Side-chain swaps in an antibody Fv modelled against a Cellvibrionaceae phage protein

The target is a phage protein from Cellvibrionaceae: MANPTILIKEYNIIWEALAHYEKYLEQMSLSSSSEDEELIFDEKLQDIESARKTIQYGALNSYGVELK

The starting Fv, numbered sequentially along each chain, is: VH: QVQLPESGPRLVKPSETLSLTCSVSGESISAGGHRWTWIRQHPGKGLEWIGNILLKEFTNYSPSLKTRLTISIDTSKNQFYLRLNSATAADTAVYYCARLYKLIMIFDGIEADEEVWGQGTTVTVSS VL: DIVMTQSPLSLPVTPGEPASISCRSSQSLGEDPGYTVLDWYLQKPGQSPQLLIYLVSKRYSGVPDRFSGSGSGTYFTLKISRVEAEDVGVYYCMQLSQFPYTFGQGTKVEIK

Structure prediction before any mutation:
């Protein structure tokens, strides 16, 4: 069930956006002043890892595109 | 040099399951993110995409065959499979397996890697 | 499903002449050919299909430069600048822009 279609260019820009957000979250986690604060950023980093896999697999499945 | 020989019975009786194996040599089926694909060609007719599988999880099937069709991978044997239930004479065809090319996105372009096809195997569905 | 319609279905040629095959899709495959997954295949007699052109216009590795592809949207063309005897067989366009992937019905090129 493939609706709506994500274009190759859209996959690429989403991939880039996730890469930038990941860098930001890594910095925030490393500079955290408490374990509670660090956990929040680390949980988001797990969500980013999952999102990157979803986007990469979507591009591969739809078009055979490996995002870089 | 990746090779994709197809194998399986050449004759299948109506109502039985058509089962084919594509054996992959020259690379690991689990490593590359390729679409492992089945395509068929009816006698005297054109090519028809049947379906593919990516990373053991993502299957895509032709809607006309979807209710009867299973494509699967066994990474330990480095093989992928076609299973088509309830065969009829309309399923008589040459069956090909293929590793469709992968496109590599780069900053200002896009390039294909190698595409590989098997030699094809003829399956006849007949009583 | 996107229906791919090829023309002509039969194309007798004399070696050395140009040849042109068109493929029309029932829906737009996109206006940027660099990102449109529309491919061309040749199936020589008794052989598996072989990729000639991918992404509308990119020649696959080892394909002679007498083959070229063009088009966008719903209309695509494969051209052979000078047909050679080894070019005989059936040519197919294929769209991989959306599931299910679909082929044109084929164009048989033969020496007259």
């Amino acid at each position: 069930m493939a609706n709506p279609t994500i274009l190759i260019k859209e996959y690429n820009i989403i991939w880039e956006a996730l890469a930038h957000y990941e860098k930001y979250l890594e910095q925030m986690s490393l500079s955290s002043s408490s374990e509670d604060e660090e956990l929040i950023f680390d949980e988001k980093l797990q969500d980013i890892e999952s999102a990157r896999k979803t986007i990469q697999y979507g591009a591969l499945n739809s078009y055979g595109v490996e995002l870089k | 040099q990746v090779q994709l020989p197809e194998s399986g019975p050449r004759l299948v009786k109506p109502s039985e399951t058509l089962s084919l194996t594509c054996s992959v040599s020259g690379e690991s089926i689990s490593a590359g993110g390729h679409r492992w694909t089945w395509i068929r060609q009816h006698p005297g007719k054109g090519l028809e995409w049947i379906g593919n599988i990516l990373l053991k999880e993502f299957t895509n099937y032709s809607p006309s065959l979807k209710t009867r069709l299973t494509i699967s991978i066994d990474t330990s044997k480095n093989q992928f499979y076609l299973r088509l239930n309830s065969a009829t004479a309309a399923d008589t065809a040459v069956y090909y397996c293929a590793r469709l090319y992968k496109l590599i996105m780069i900053f200002d372009g896009i390039e294909a890697d190698e595409e590989v096809w098997g030699q094809g195997t003829t399956v006849t569905v007949s009583s | 499903d996107i229906v791919m319609t090829q023309s002509p279905l039969s194309l007798p040629v004399t070696p050395g002449e140009p040849a042109s095959i068109s493929c029309r899709s029932s829906q737009s495959l996109g206006e940027d050919p660099g990102y449109t997954v529309l491919d061309w295949y040749l199936q020589k007699p008794g052989q598996s299909p072989q990729l000639l052109i991918y992404l509308v216009s990119k020649r696959y590795s080892g394909v002679p430069d007498r083959f070229s592809g063009s088009g966008s949207g719903t209309y695509f063309t494969l051209k052979i600048s000078r047909v050679e005897a080894e070019d005989v067989g059936v040519y197919y366009c294929m769209q991989l822009s959306q599931f299910p992937y679909t082929f044109g019905q084929g164009t048989k090129v033969e020496i007259k």

All structures and effects described here are computed, and none is measured.

1. Heavy I106V shortens a CDR-H3 side chain that has no steady contact with the target. Against the starting design, the predicted effect is neutral, and the swap is not kept. Val106 makes no steady contact either. Heavy Met105 loses its packing on target Val65 and its backbone hydrogen bond to Glu66, and light Asp32 loses its salt bridge to target Lys9, apparently at little cost.

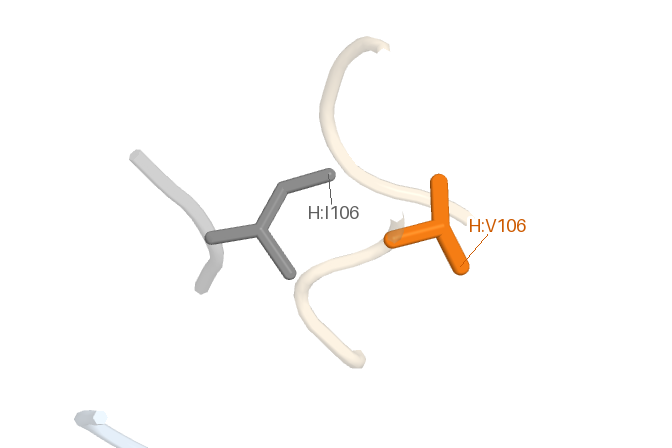
Heavy I106V, with the old binder laid onto the new pose and no target residue near enough to draw; close-ups show old side chains gray, new ones orange and target residues blue. Throughout, dashed lines are the polar contacts of just the one model drawn; the text counts only contacts that most of the models share.

2. Light D32R reverses the charge of a CDR-L1 residue that forms a salt bridge with target Lys9. Neither gain nor loss is predicted, so the starting design stands. Arg32 has no steady contact, while heavy Arg35 gains a hydrogen bond to the backbone of target Tyr63. The salt bridge seems dispensable, perhaps because water competes for these charges.

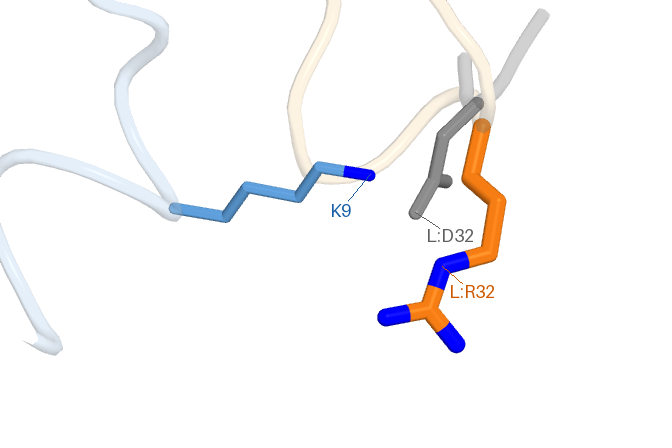
Light D32R with target Lys9.

3. Heavy L103S is paired with light Y35F. Leu103, in CDR-H3, packs on target Val65 and makes backbone hydrogen bonds with Gly64 and Glu66; Tyr35, in CDR-L1, lies against target Ile8 and Lys9. The prediction is essentially unchanged, and neither swap is retained. Ser103 preserves the leucine's contacts, suggesting that its backbone does most of the work. Phe35 touches only Ile8, and the light Asp32 salt bridge disappears.

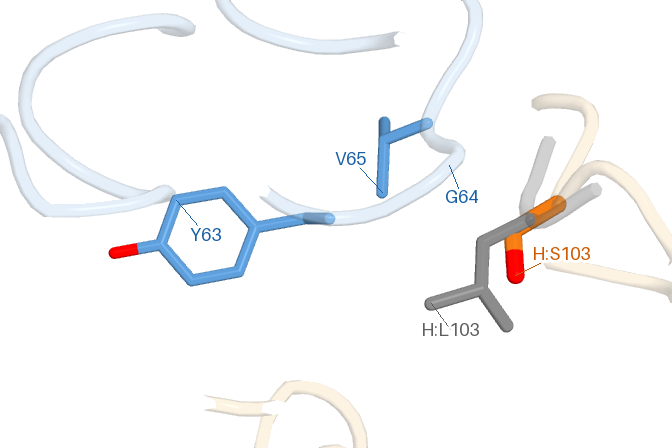
Heavy L103S with target Tyr63, Gly64 and Val65.

4. Heavy R35L/M105Y alters CDR-H1 and CDR-H3. Arg35 rests on target Gly64, while Met105 packs against target Ile8, Asn12, Val65 and Leu67 and pairs its backbone with Glu66. The result is a large predicted loss, and the design is dropped. The complex cannot be modelled with confidence. A rigid ring may not fit where flexible methionine does, or leucine may lack arginine's reach and polarity; either swap could be responsible.

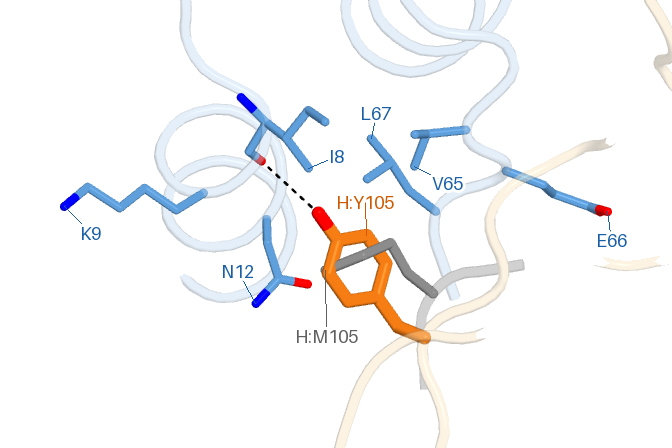
Heavy M105Y with target Ile8, Lys9, Asn12, Val65, Glu66 and Leu67.

5. Heavy K56E/F107G reverses a charge in CDR-H2 and removes a ring from CDR-H3. Neither original residue touches the target steadily. The predicted effect is positive, making this the best design so far. The new residues also lack steady contacts, while light Val37 loses its packing on target Tyr63 and light Tyr101 its hydrogen bond to the target Asn61 backbone. The contacts do not explain the gain, though glycine might let the loop settle more easily.

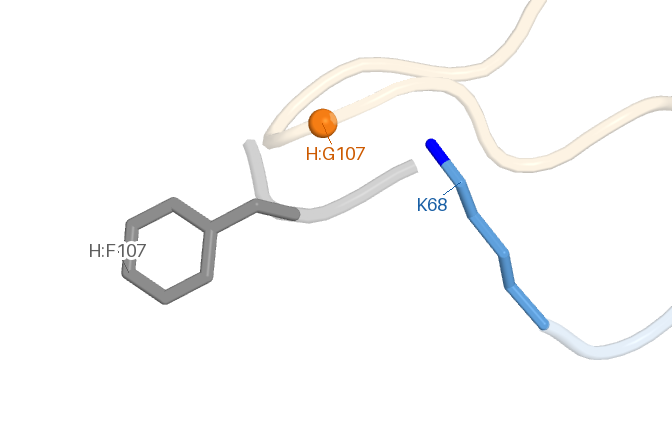
Heavy F107G with target Lys68.

6. Heavy F58M accompanies light D32E. Phe58, in CDR-H2, now packs on Tyr57 and Asn61 of a target helix, and Asp32 pairs with target Lys9. The predicted effect is neutral, and design 5 stays in place. Met58 covers the same residues, and Glu32 keeps the salt bridge while also packing on Lys9. Heavy Arg35 and light Val37 gain contact with target Tyr63. Both swaps probably preserve the relevant chemistry, nonpolar bulk and negative charge.

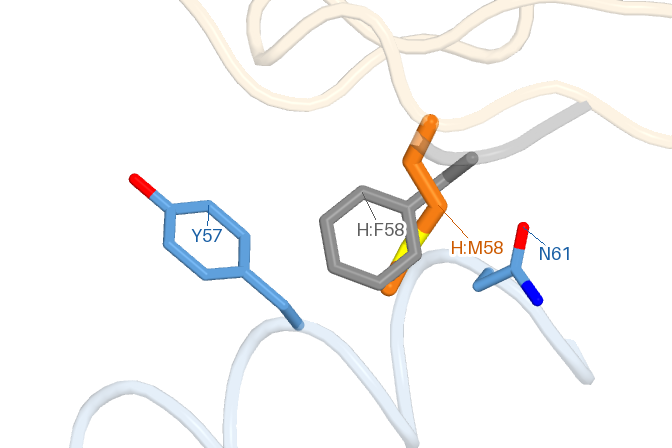
Heavy F58M with target Tyr57 and Asn61.

7. Heavy I106T adds a hydroxyl in CDR-H3, and light Y60F removes one in CDR-L2. Neither old residue has a steady partner on the target. No appreciable change is predicted, and the pair is set aside. The replacements also make no steady contact, which probably explains the tolerance.

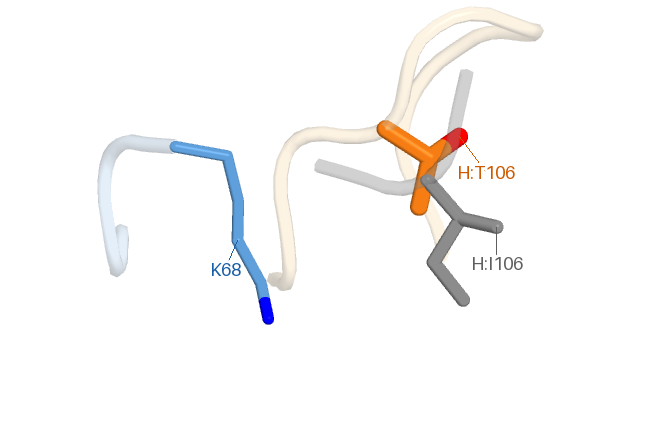
Heavy I106T with target Lys68.

8. Light D32P/Y35R replaces the CDR-L1 residues that pair with target Lys9 and pack on Ile8 and Lys9, respectively. A predicted loss follows, and design 5 is retained. Pro32 has no steady contact, Arg35 lies against target Leu7 and Tyr63 instead, and heavy Met105 leaves target Val65. Since design 2 tolerates losing the salt bridge, likelier causes are the missing ring over Ile8 or a loop constrained by proline.

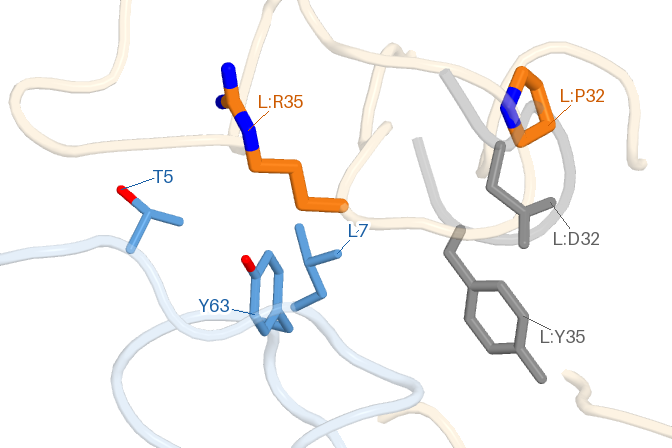
Light D32P/Y35R, with the old binder laid onto the new pose, beside target Thr5, Leu7 and Tyr63.

9. Heavy L103I/M105D changes CDR-H3 where it runs along the target strand. Leu103 bonds through its backbone to target Gly64 and Glu66 and packs on Val65; Met105 at this stage packs on target Asn12 and Val65. The prediction stays about level, so neither swap advances. Ile103 reproduces the leucine's contacts, but Asp105 only grazes target Lys68, and the light Asp32 salt bridge is lost. Heavy Ile106 now covers target Val65 and light Val37 meets target Tyr63, which may compensate for the missing methionine.

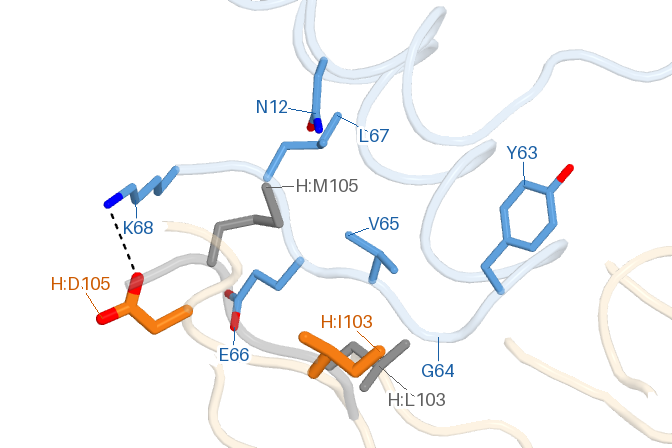
Heavy L103I/M105D with target Asn12 and Tyr63 through Lys68.

10. Heavy R35M/N60Y replaces the arginine on target Gly64 and the CDR-H2 asparagine that hydrogen bonds to target Asn61. The predicted effect is strongly negative, and the design is discarded. No reliable binding pose emerges. Tyrosine may be too large for the asparagine's polar contact. Design 4 also replaces Arg35 with a nonpolar residue and fares similarly, which casts suspicion on that change without isolating it.

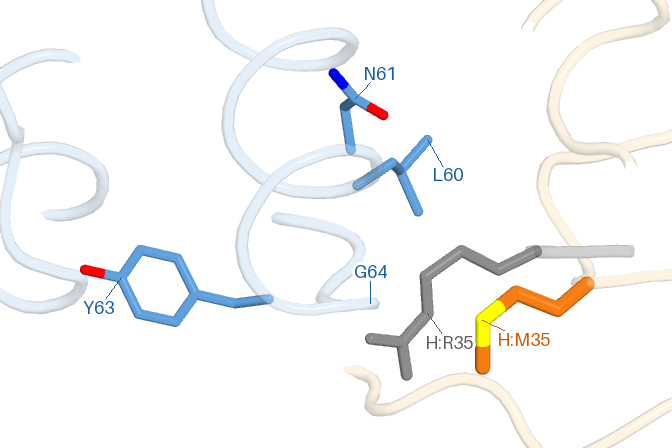
Heavy R35M with target Leu60, Asn61, Tyr63 and Gly64.

11. Heavy F58P/I104M changes the ring that covers target Tyr57 and Asn61, along with a CDR-H3 residue that only brushes target Glu66. This design brings a predicted loss and is not kept. Pro58 makes a backbone hydrogen bond to Tyr57 but lacks the former packing, and heavy Leu54 replaces heavy Leu55 against Tyr57. Met104 remains marginal. Proline probably reshapes CDR-H2 and covers the helix poorly, although the second swap may contribute.

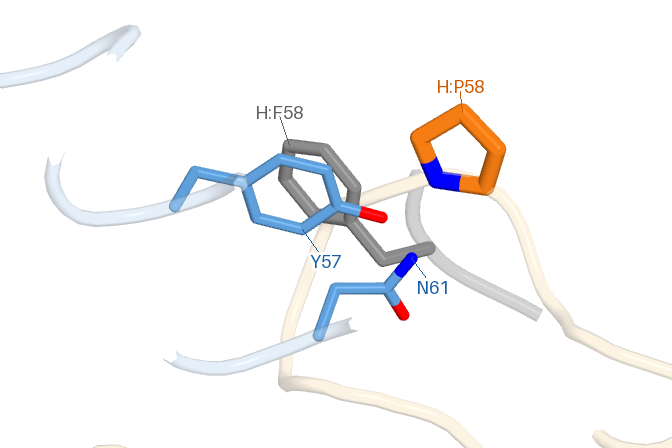
Heavy F58P with target Tyr57 and Asn61.

12. Heavy D108E lengthens an acidic CDR-H3 side chain that has no steady target contact. The swap yields a predicted gain over design 5 and joins the best design so far. Glu108 makes no steady contact itself, but heavy Ile104 now packs on target Glu66, and heavy Met105 gains packing on target Ile8 and a backbone hydrogen bond to Lys68. The benefit appears indirect, perhaps through better seating of the loop along the strand.

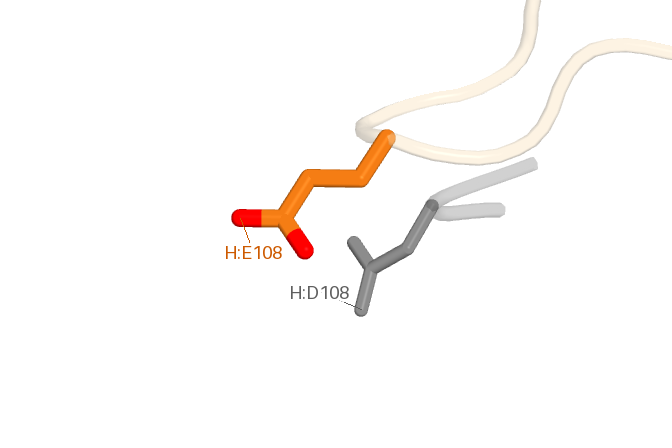
Heavy D108E, with no target residue near enough to draw.

13. Heavy Y101K is combined with light V37P. Tyr101, in CDR-H3, barely reaches target Gly64, and Val37, in CDR-L1, only skims target Ile8 and Tyr63. Relative to design 12, the predicted effect is positive, and both swaps are carried forward. Lys101 stays at the fringe of Gly64, whereas Pro37 packs on Tyr63. Proline rings often sit well against aromatic rings and can steady a loop, but the gain cannot be assigned to either swap alone.

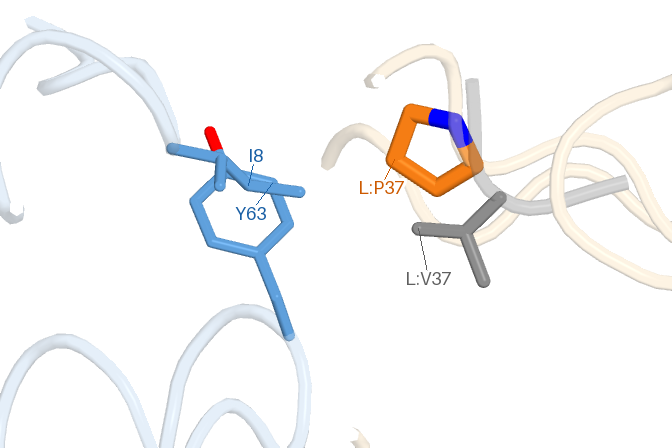
Light V37P with target Ile8 and Tyr63.

14. Heavy L55M and light P37M replace the CDR-H2 leucine on target Tyr57 and the proline on target Tyr63. The predicted effect is negative, leaving design 13 in place. Each methionine keeps its predecessor's contact, and Met37 also reaches target Ile8. However, heavy Ile106 loses its packing on target Lys68, and heavy Gly107 its backbone hydrogen bond to target Asn12. The longer, more flexible side chains may shift the fit enough to loosen CDR-H3.

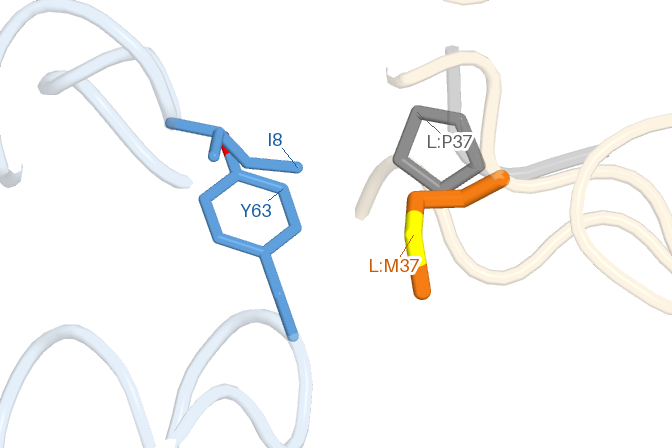
Light P37M with target Ile8 and Tyr63.

15. Heavy F58Y adds a hydroxyl to the ring on target Tyr57 and Asn61. Its predicted effect is negligible, and the swap is not adopted. Tyr58 packs on the same residues, so the hydroxyl apparently adds little.

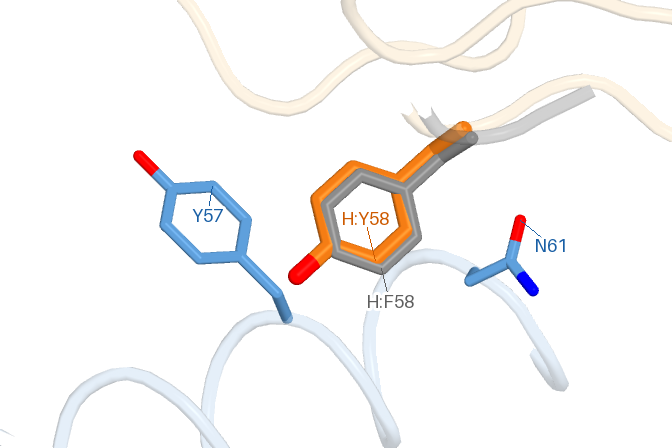
Heavy F58Y with target Tyr57 and Asn61.

Design 13 is the best overall, carrying heavy K56E/Y101K/F107G/D108E and light V37P. It shows a large predicted gain over the start, and its interface is modelled with confidence. Its sequence is: VH: QVQLPESGPRLVKPSETLSLTCSVSGESISAGGHRWTWIRQHPGKGLEWIGNILLEEFTNYSPSLKTRLTISIDTSKNQFYLRLNSATAADTAVYYCARLKKLIMIGEGIEADEEVWGQGTTVTVSS VL: DIVMTQSPLSLPVTPGEPASISCRSSQSLGEDPGYTPLDWYLQKPGQSPQLLIYLVSKRYSGVPDRFSGSGSGTYFTLKISRVEAEDVGVYYCMQLSQFPYTFGQGTKVEIK

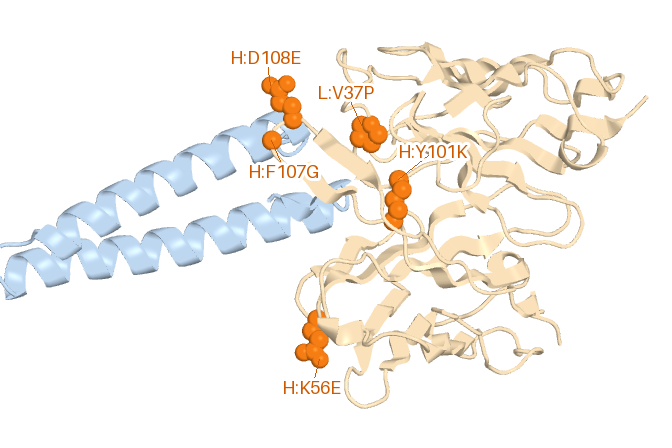
The final complex, with the target pale blue, the binder pale orange and side chains that differ from the start as orange spheres.

The predictions favor a binder whose CDR-H3 pairs with the target from Gly64 to Lys68, through the backbones of heavy residues 103 and 105. Leucine, isoleucine and serine all serve at heavy 103. Heavy Met105 packs on target Ile8, Asn12 and Val65, though aspartate is tolerated in one pairing, and heavy Lys102 forms a salt bridge with target Glu66. Further along the loop, the favored design has Gly107, whose backbone bonds to target Asn12, and Glu108, which seems to help indirectly.

On the target helix bearing Tyr57, Leu60 and Asn61, the models favor nonpolar cover from heavy Leu54, Leu55 and a sizeable residue at heavy 58, whether phenylalanine, tyrosine or methionine. They also favor keeping polar heavy Asn60 against target Asn61 and heavy Arg35 against target Tyr63 and Gly64. In the light chain, the preferred arrangement has an aromatic ring at 35 over target Ile8 and a compact proline at 37 on target Tyr63, with light Phe99 and Tyr101 meeting target Ser62. The salt bridge from light 32 to target Lys9 appears optional.

The predictions most strongly disfavor a nonpolar residue at heavy 35 combined with tyrosine at heavy 60 or 105. Also disfavored are heavy F58P/I104M, light D32P/Y35R, and methionines at heavy 55 and light 37 together. Each of these cautions applies to a pair, since none of the swaps is tested alone.